Swapping side chains on a minibinder against a Luteitalea protein

A lysine on one of the target's helices reached toward the starting binder, where it met a glutamine, a tyrosine and a glutamate. The target was a translational machinery protein from an unclassified Luteitalea, possibly a single domain of it, and the binder was a 92-residue minibinder that faced it mostly with strands. All structures and binding outcomes here were computed, not measured.

Target sequence: MRNHVGIWIDHKKAVIVQATDGRVTTSTLDSEVAAHPHFGGQQDGGGEKKYEERRSHDLARYYDEVLLQVKAPDGLLILGPGEAKRELLERFVRSASRGKCRVELETAGVLSDGQIAAKVKEHFSMAR

Starting binder: MAERYLSLFGLPAADAKISEYEFEDERGRRRQAIQIAVEVTINGRRLYLEINIDESGERLRVWIVDLDRLTNLSADPFEDLEEALRFWRRLR

Computed backbone of the complex, before any changes:
Amino acid sequence: MRNHVGIWIDHKKAVIVQATDGRVTTSTLDSEVAAHPHFGGQQDGGGEKKYEERRSHDLARYYDEVLLQVKAPDGLLILGPGEAKRELLERFVRSASRGKCRVELETAGVLSDGQIAAKVKEHFSMAR
Amino acid sequence: MAERYLSLFGLPAADAKISEYEFEDERGRRRQAIQIAVEVTINGRRLYLEINIDESGERLRVWIVDLDRLTNLSADPFEDLEEALRFWRRLR
């Protein structure tokens, strides 16, 4: 049984396409990472460090939520326009679901959910 | 801009993928960037090279990932072009 997963991801959302035995499902998870830090009232010399720690924690939580939907893939394709795909990969490597999964990274701009699903299907249909 | 980086890193333009994207910097400001990425095989190692340059050309972040071991070849991104090029050229 082949379990292939494709994920289009940026810091705002992830579109997860799972293809198992010819069945394809698509889901979307929105990031809740704050766009603008609030520094009012309690600013000290460590304000930037506290913002960076909170943002790092929020991104890690977001990536963990994405990876909860990735169950022991045989192949994983991570797409995206920016740095989130590499950051997700780093999180995946530390997860128990890593196994012997073959991983691919691909730079891709904004795509519709349908375009993402098609791209994932094409990728794994060619990976023999 | 992308042409300069492709030339400096000696990257095959036909295999490079270029994308524009928006990111949020450490101060929460929305910025535009260009990503140049290529997968190359060097000495049997699958390497993913990713070069991120903001719209002003002032912020550079270069990642090199070994896709077989799933490891970054550096603990932090390269933010200095000369340092990134020296490291990259030693791999080739």
């Amino acid at each position: 049984m082949r379990n292939h997963v494709g994920i289009w991801i940026d810091h705002k959302k992830a579109v997860i396409v799972q293809a198992t035995d010819g069945r394809v499902t698509t889901s979307t998870l929105d990031s809740e990472v704050a766009a603008h830090p609030h520094f009012g009232g309690q600013q000290d010399g460590g304000g930037e460090k506290k913002y960076e720690e909170r943002r790092s924690h929020d991104l890690a939580r977001y990536y963990d939520e994405v990876l909860l939907q990735v169950k022991a893939p045989d192949g994983l394709l991570i797409l995206g326009p920016g740095e989130a795909k590499r950051e997700l990969l780093e999180r995946f490597v530390r997860s128990a679901s890593r196994g012997k999964c073959r991983v691919e990274l691909e730079t891709a701009g904004v795509l519709s959910d349908g375009q993402i699903a098609a791209k994932v299907k094409e990728h794994f249909s060619m990976a023999r | 801009m992308a042409e300069r980086y492709l030339s400096l890193f000696g990257l095959p333009a036909a295999d490079a993928k270029i994308s524009e994207y928006e990111f949020e910097d450490e101060r929460g400001r929305r910025r535009q960037a260009i990503q140049i990425a290529v997968e190359v095989t060097i000495n049997g190692r699958r390497l993913y090279l990713e070069i991120n340059i903001d719209e002003s050309g002032e912020r550079l972040r270069v990642w090199i990932v070994d896709l077989d071991r799933l490891t970054n070849l550096s603990a932090d991104p390269f933010e200095d072009l000369e340092e990134a090029l020296r490291f990259w050229r030693r791999l080739r």

Each step made one swap in the template, meaning the best design so far, and was compared with it.

Step 1 was L70Y, on the binder's fifth strand, where the leucine rested against the target's V93, R98 and V103. The swap was predicted to impair binding severely. No reliable bound arrangement emerged, perhaps because tyrosine's ring was too bulky for this spot.

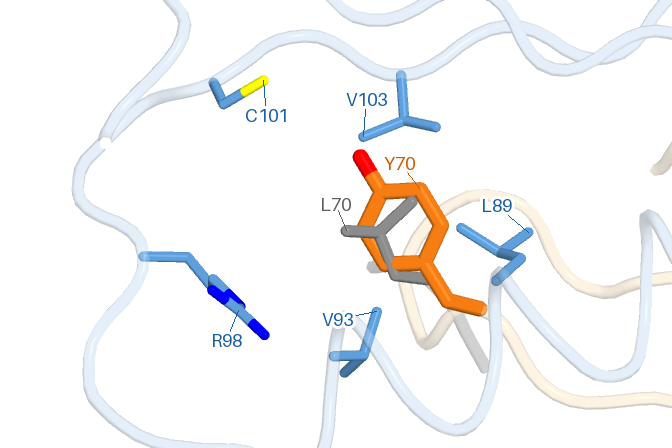
L70Y, with the old side chain in gray, the new one in orange, and target residues including V93, R98 and V103 in blue. These views use one predicted model apiece and draw its polar contacts as dashes; only those that persist from model to model count as bonds in the text.

Step 2, E50H, replaced a third-strand glutamate that formed a salt bridge with the target's K85. The variant was expected to bind far worse. Its placement was uncertain, but a mostly neutral histidine would be a poor substitute in a charge pair.

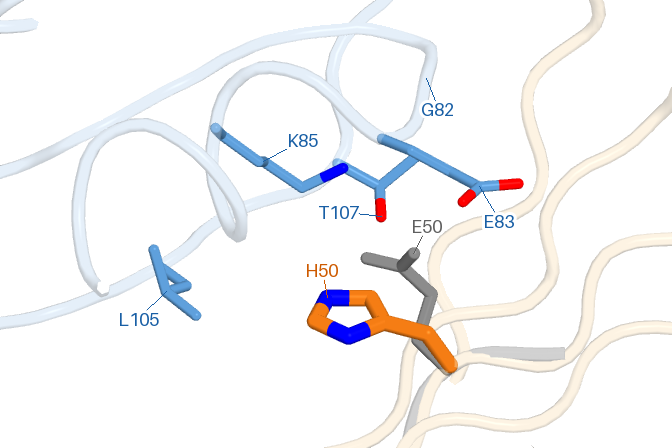
E50H laid onto the template's pose, near target residues E83, K85 and T107.

Step 3, A37Q, lengthened a second-strand alanine that only grazed the target's T107. The predicted result was a large loss of binding. The binder found no convincing position, which suggested little room for a longer side chain.

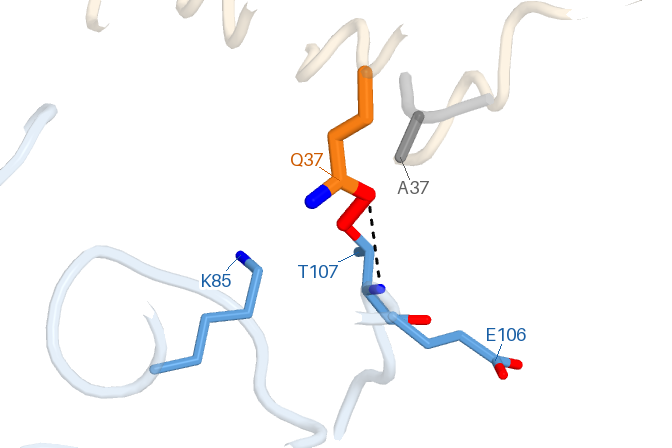
A37Q with target residues K85, E106 and T107.

Step 4, L70D, returned to the leucine lying against the target's V93, R98 and V103. The computed call was strongly unfavorable. There was no dependable complex to inspect, though burying a charge against valines would likely be costly.

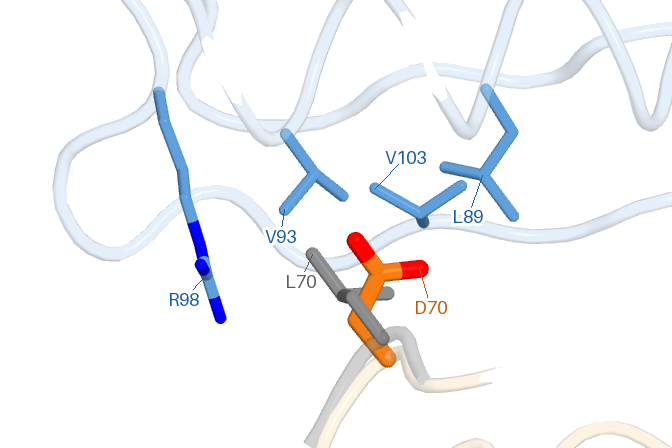
L70D laid onto the template's pose, near target residues V93, R98 and V103.

Step 5, L67N, changed a loop leucine that leaned on the target's L105. Carrying it, the binder was modelled to bind far worse than the template. It had no clear docking position, plausibly because a polar amide could not replace a greasy contact between leucines.

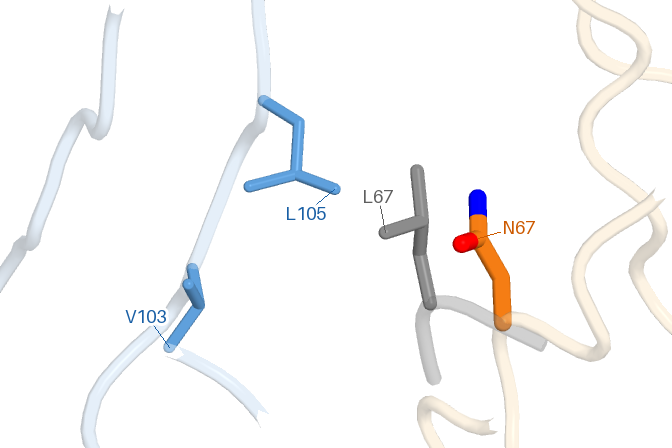
L67N with target residues V103 and L105.

Step 6, E20T, replaced a first-strand glutamate that just brushed the target's P81. Predicted binding improved, and this variant became the template. The threonine also just brushed P81, while the binder's R69 and L70 lost their contacts with the target's R98. The contacts did not explain the gain, although threonine's preference for strands may have helped.

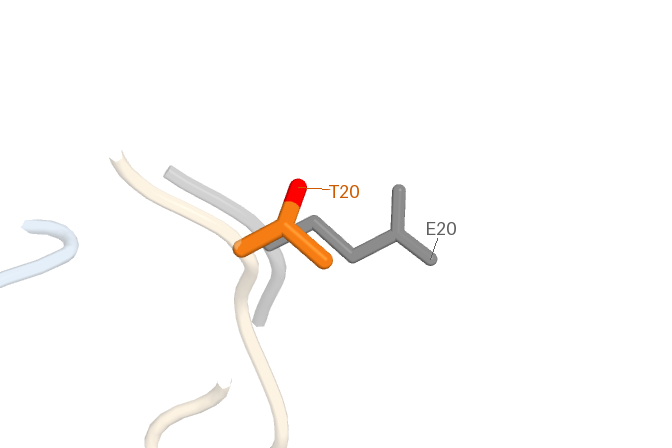
E20T, with no target residue close enough to draw.

Step 7, I18V, trimmed a first-strand isoleucine at the fringe of the target's T107. It left predicted binding about where it was and was not kept. Valine made the same marginal contact, so the missing methyl group probably mattered little.

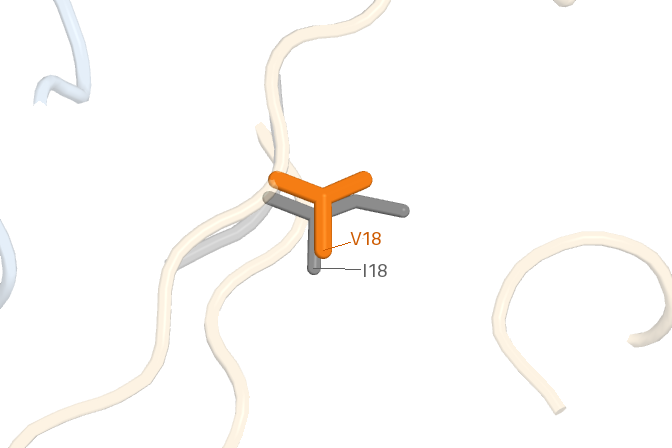
I18V, with no target residue close enough to draw.

Step 8, R30E, reversed the charge of a second-strand arginine near the target's likewise positive K12. The variant was expected to bind far worse. The glutamate made no lasting target contact, and the binder's R46 lost both its packing against the target's R102 and its hydrogen bond to the V103 backbone. Removing an apparent repulsion seemed to disturb the interface elsewhere.

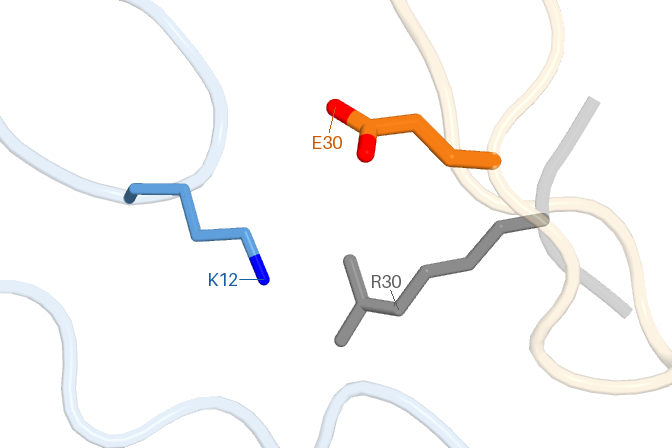
R30E with target residue K12.

Step 9, L70V, shortened the leucine that now touched the target's V93 and V103. The computed result was a large loss of binding. Valine kept those partners and added L89, but among other changes the binder's S19 stopped packing against the target's P81. Together with tyrosine and aspartate, this suggested that leucine's shape mattered as well as its greasiness.

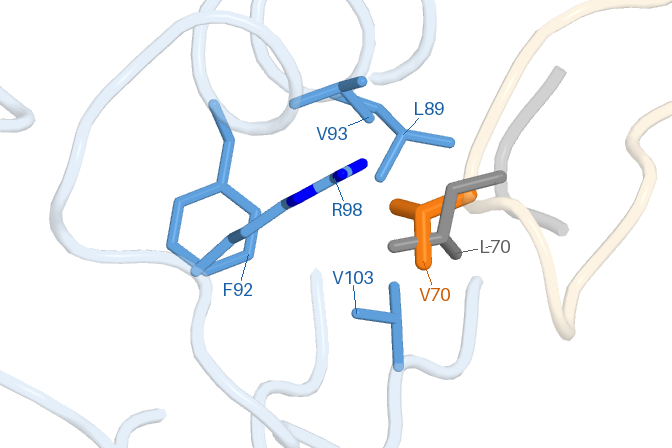
L70V among target residues including L89, V93 and V103.

Step 10, Q35I, replaced a second-strand glutamine that lay against the target's G82 and T107 and hydrogen-bonded to K85, T107 and the G82 backbone. The prediction was strongly unfavorable. Isoleucine kept only the packing with T107, and the binder shifted: its S19 left the target's P81, and its N72 settled against the target's R86. The amide's hydrogen bonds had probably held the partners in register.

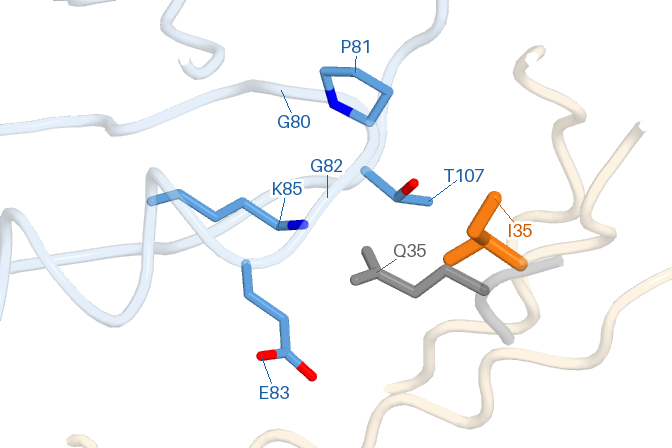
Q35I among target residues including G82, K85 and T107.

Step 11, R69W, changed a loop arginine that no longer had a stable target contact. With tryptophan there, the binder was modelled to bind far worse than the template. No trustworthy complex emerged to explain why, though the large ring may have upset the loop.

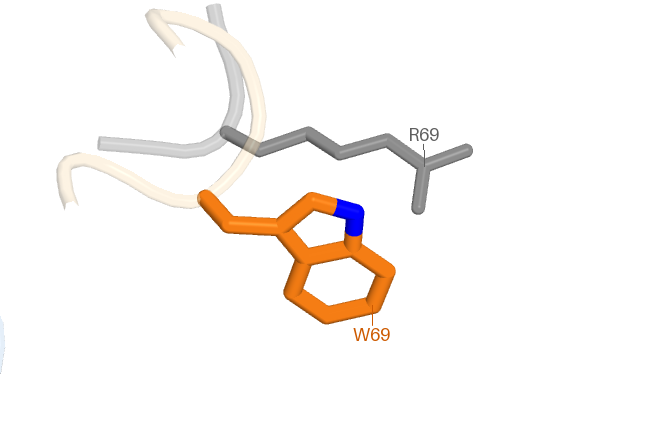
R69W, with no target residue close enough to draw.

Step 12, R69Q, replaced the same unengaged arginine. Predicted binding was essentially unchanged, and the template stayed. Glutamine also made no steady contact, suggesting that a flexible polar residue could serve here without the charge.

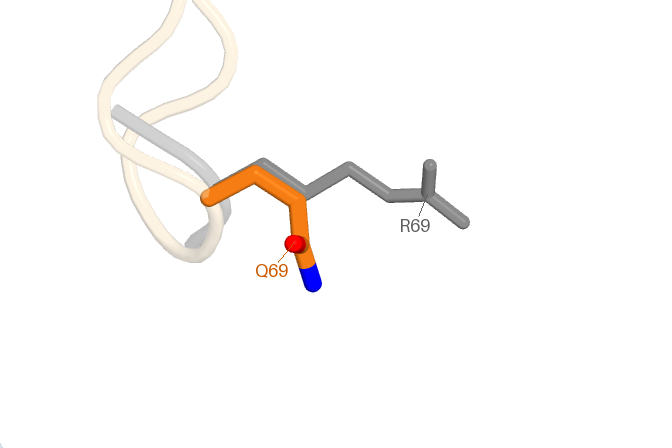
R69Q, with no target residue close enough to draw.

Step 13, R61F, removed a fourth-strand arginine that lay along the target's E83 and formed a salt bridge with it. The swap was predicted to impair binding sharply. The binder could not be placed reliably, probably because phenylalanine offered that acid no charged partner.

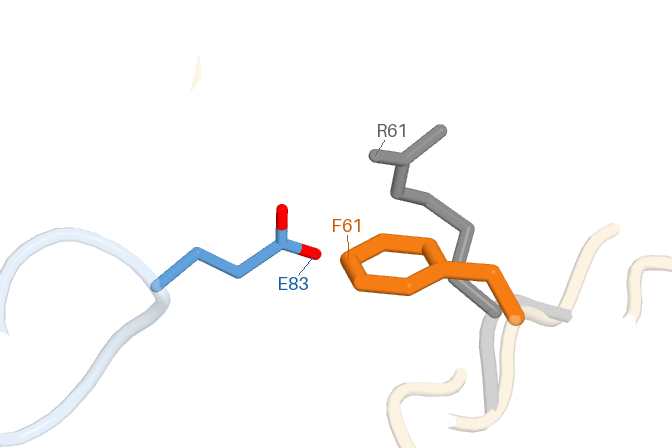
R61F laid onto the template's pose, beside target residue E83.

Step 14, E39T, replaced a second-strand glutamate close to the target's similarly negative E104. The variant was expected to bind better, and it became the template, now carrying E20T+E39T. Threonine only skimmed the target's L105. The binder's Y21 gained a hydrogen bond to the target's E83, its E50 no longer crowded that acid, and its Q35 lost packing against the target's T107. Relief of charge repulsion was the likely benefit.

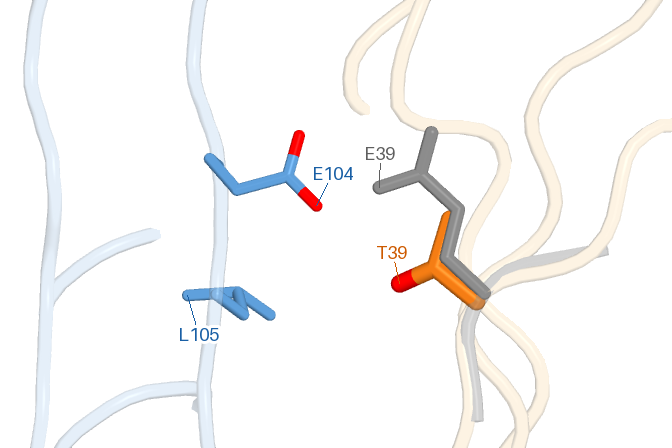
E39T with target residues E104 and L105.

Step 15, R61Y, revisited the arginine paired with the target's E83. The modelled result was a large loss of binding. As with phenylalanine, no credible arrangement appeared, so a hydroxyl apparently could not stand in for the positive charge.

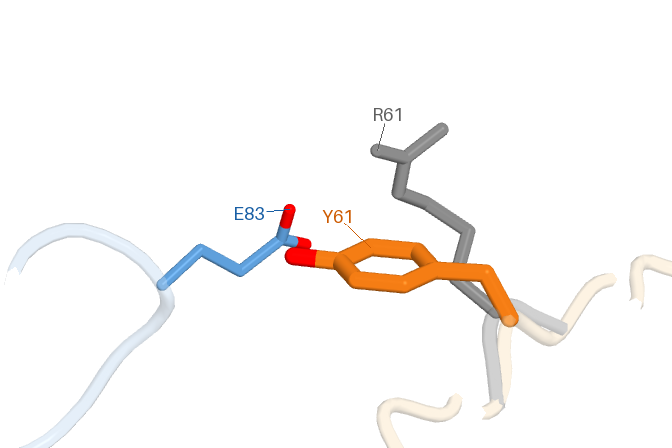
R61Y laid onto the template's pose, beside target residue E83.

Step 16, A37P, changed the strand alanine that grazed the target's T107. The computed verdict was strongly unfavorable. Proline pressed against T107, the binder's Q35 gained packing with the target's P81 and T107, and its E50 regained a salt bridge to K85. However, the binder's K17 slipped off T107 and its S19 left P81. Proline, lacking a backbone amide hydrogen, may have distorted the sheet.

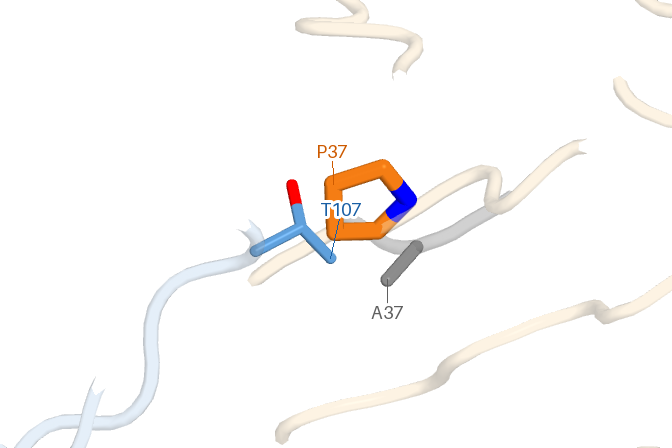
A37P with target residue T107.

Step 17, E26Q, neutralized a loop glutamate resting against the target's E52. Carrying it, the binder was predicted to bind much like the template, which was retained. Glutamine touched the target's E48 as well as E52, but charge at this position seemed to count for little.

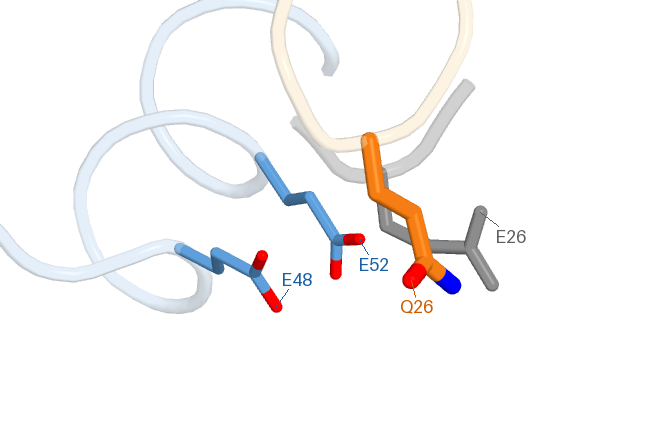
E26Q with target residues E48 and E52.

The best design overall was E20T+E39T. It was predicted to bind far better than the starting binder, with a confidently modelled interface.

Final binder: MAERYLSLFGLPAADAKISTYEFEDERGRRRQAIQIAVTVTINGRRLYLEINIDESGERLRVWIVDLDRLTNLSADPFEDLEEALRFWRRLR

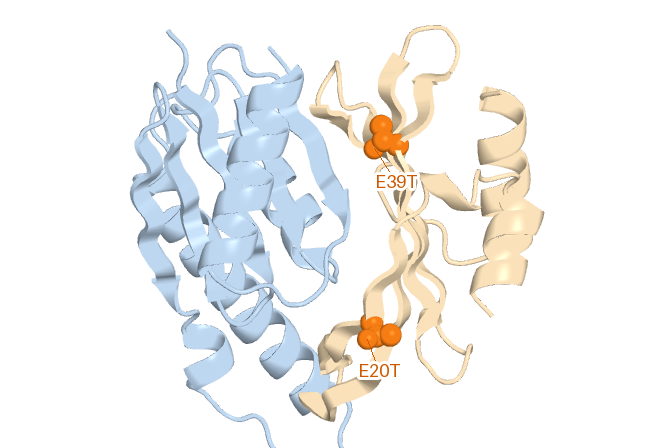
The whole final complex, with the target pale blue, the binder pale orange, and the side chains of E20T+E39T as orange spheres.

Against this target, the predictions favored a binder with well-fitted hydrophobic contacts and specific polar partners. They favored leucine at binder position 70 against the target's V93 and V103, and leucine at 67 against L105. They also favored glutamine at 35 for hydrogen bonds to the target's G82, K85 and T107, and arginine at 61 opposite E83. Threonine was preferred to glutamate at binder positions 20 and 39, the latter probably because it kept an acid away from the target's E104.

The modelled interface also placed the binder's S19 and Y21 on the target's P81, W63 and V65 on R86, and Y48 on L105. Salt bridges joined the binder's K17, E22, E24, R27 and R46 to the target's E106, K12, R55, E48 and E104, respectively. None of these binder residues was swapped, so their importance remained untested.

The predictions favored leaving the binder's A37, R30 and E50 alone, even though their final contacts looked unimpressive. They argued against aromatic rings at 61, 69 and 70, a charge at 70, a polar residue at 67, and glutamine or proline at 37. Swaps that added a local contact while loosening the binder's S19 from the target's P81 were predicted to be poor trades.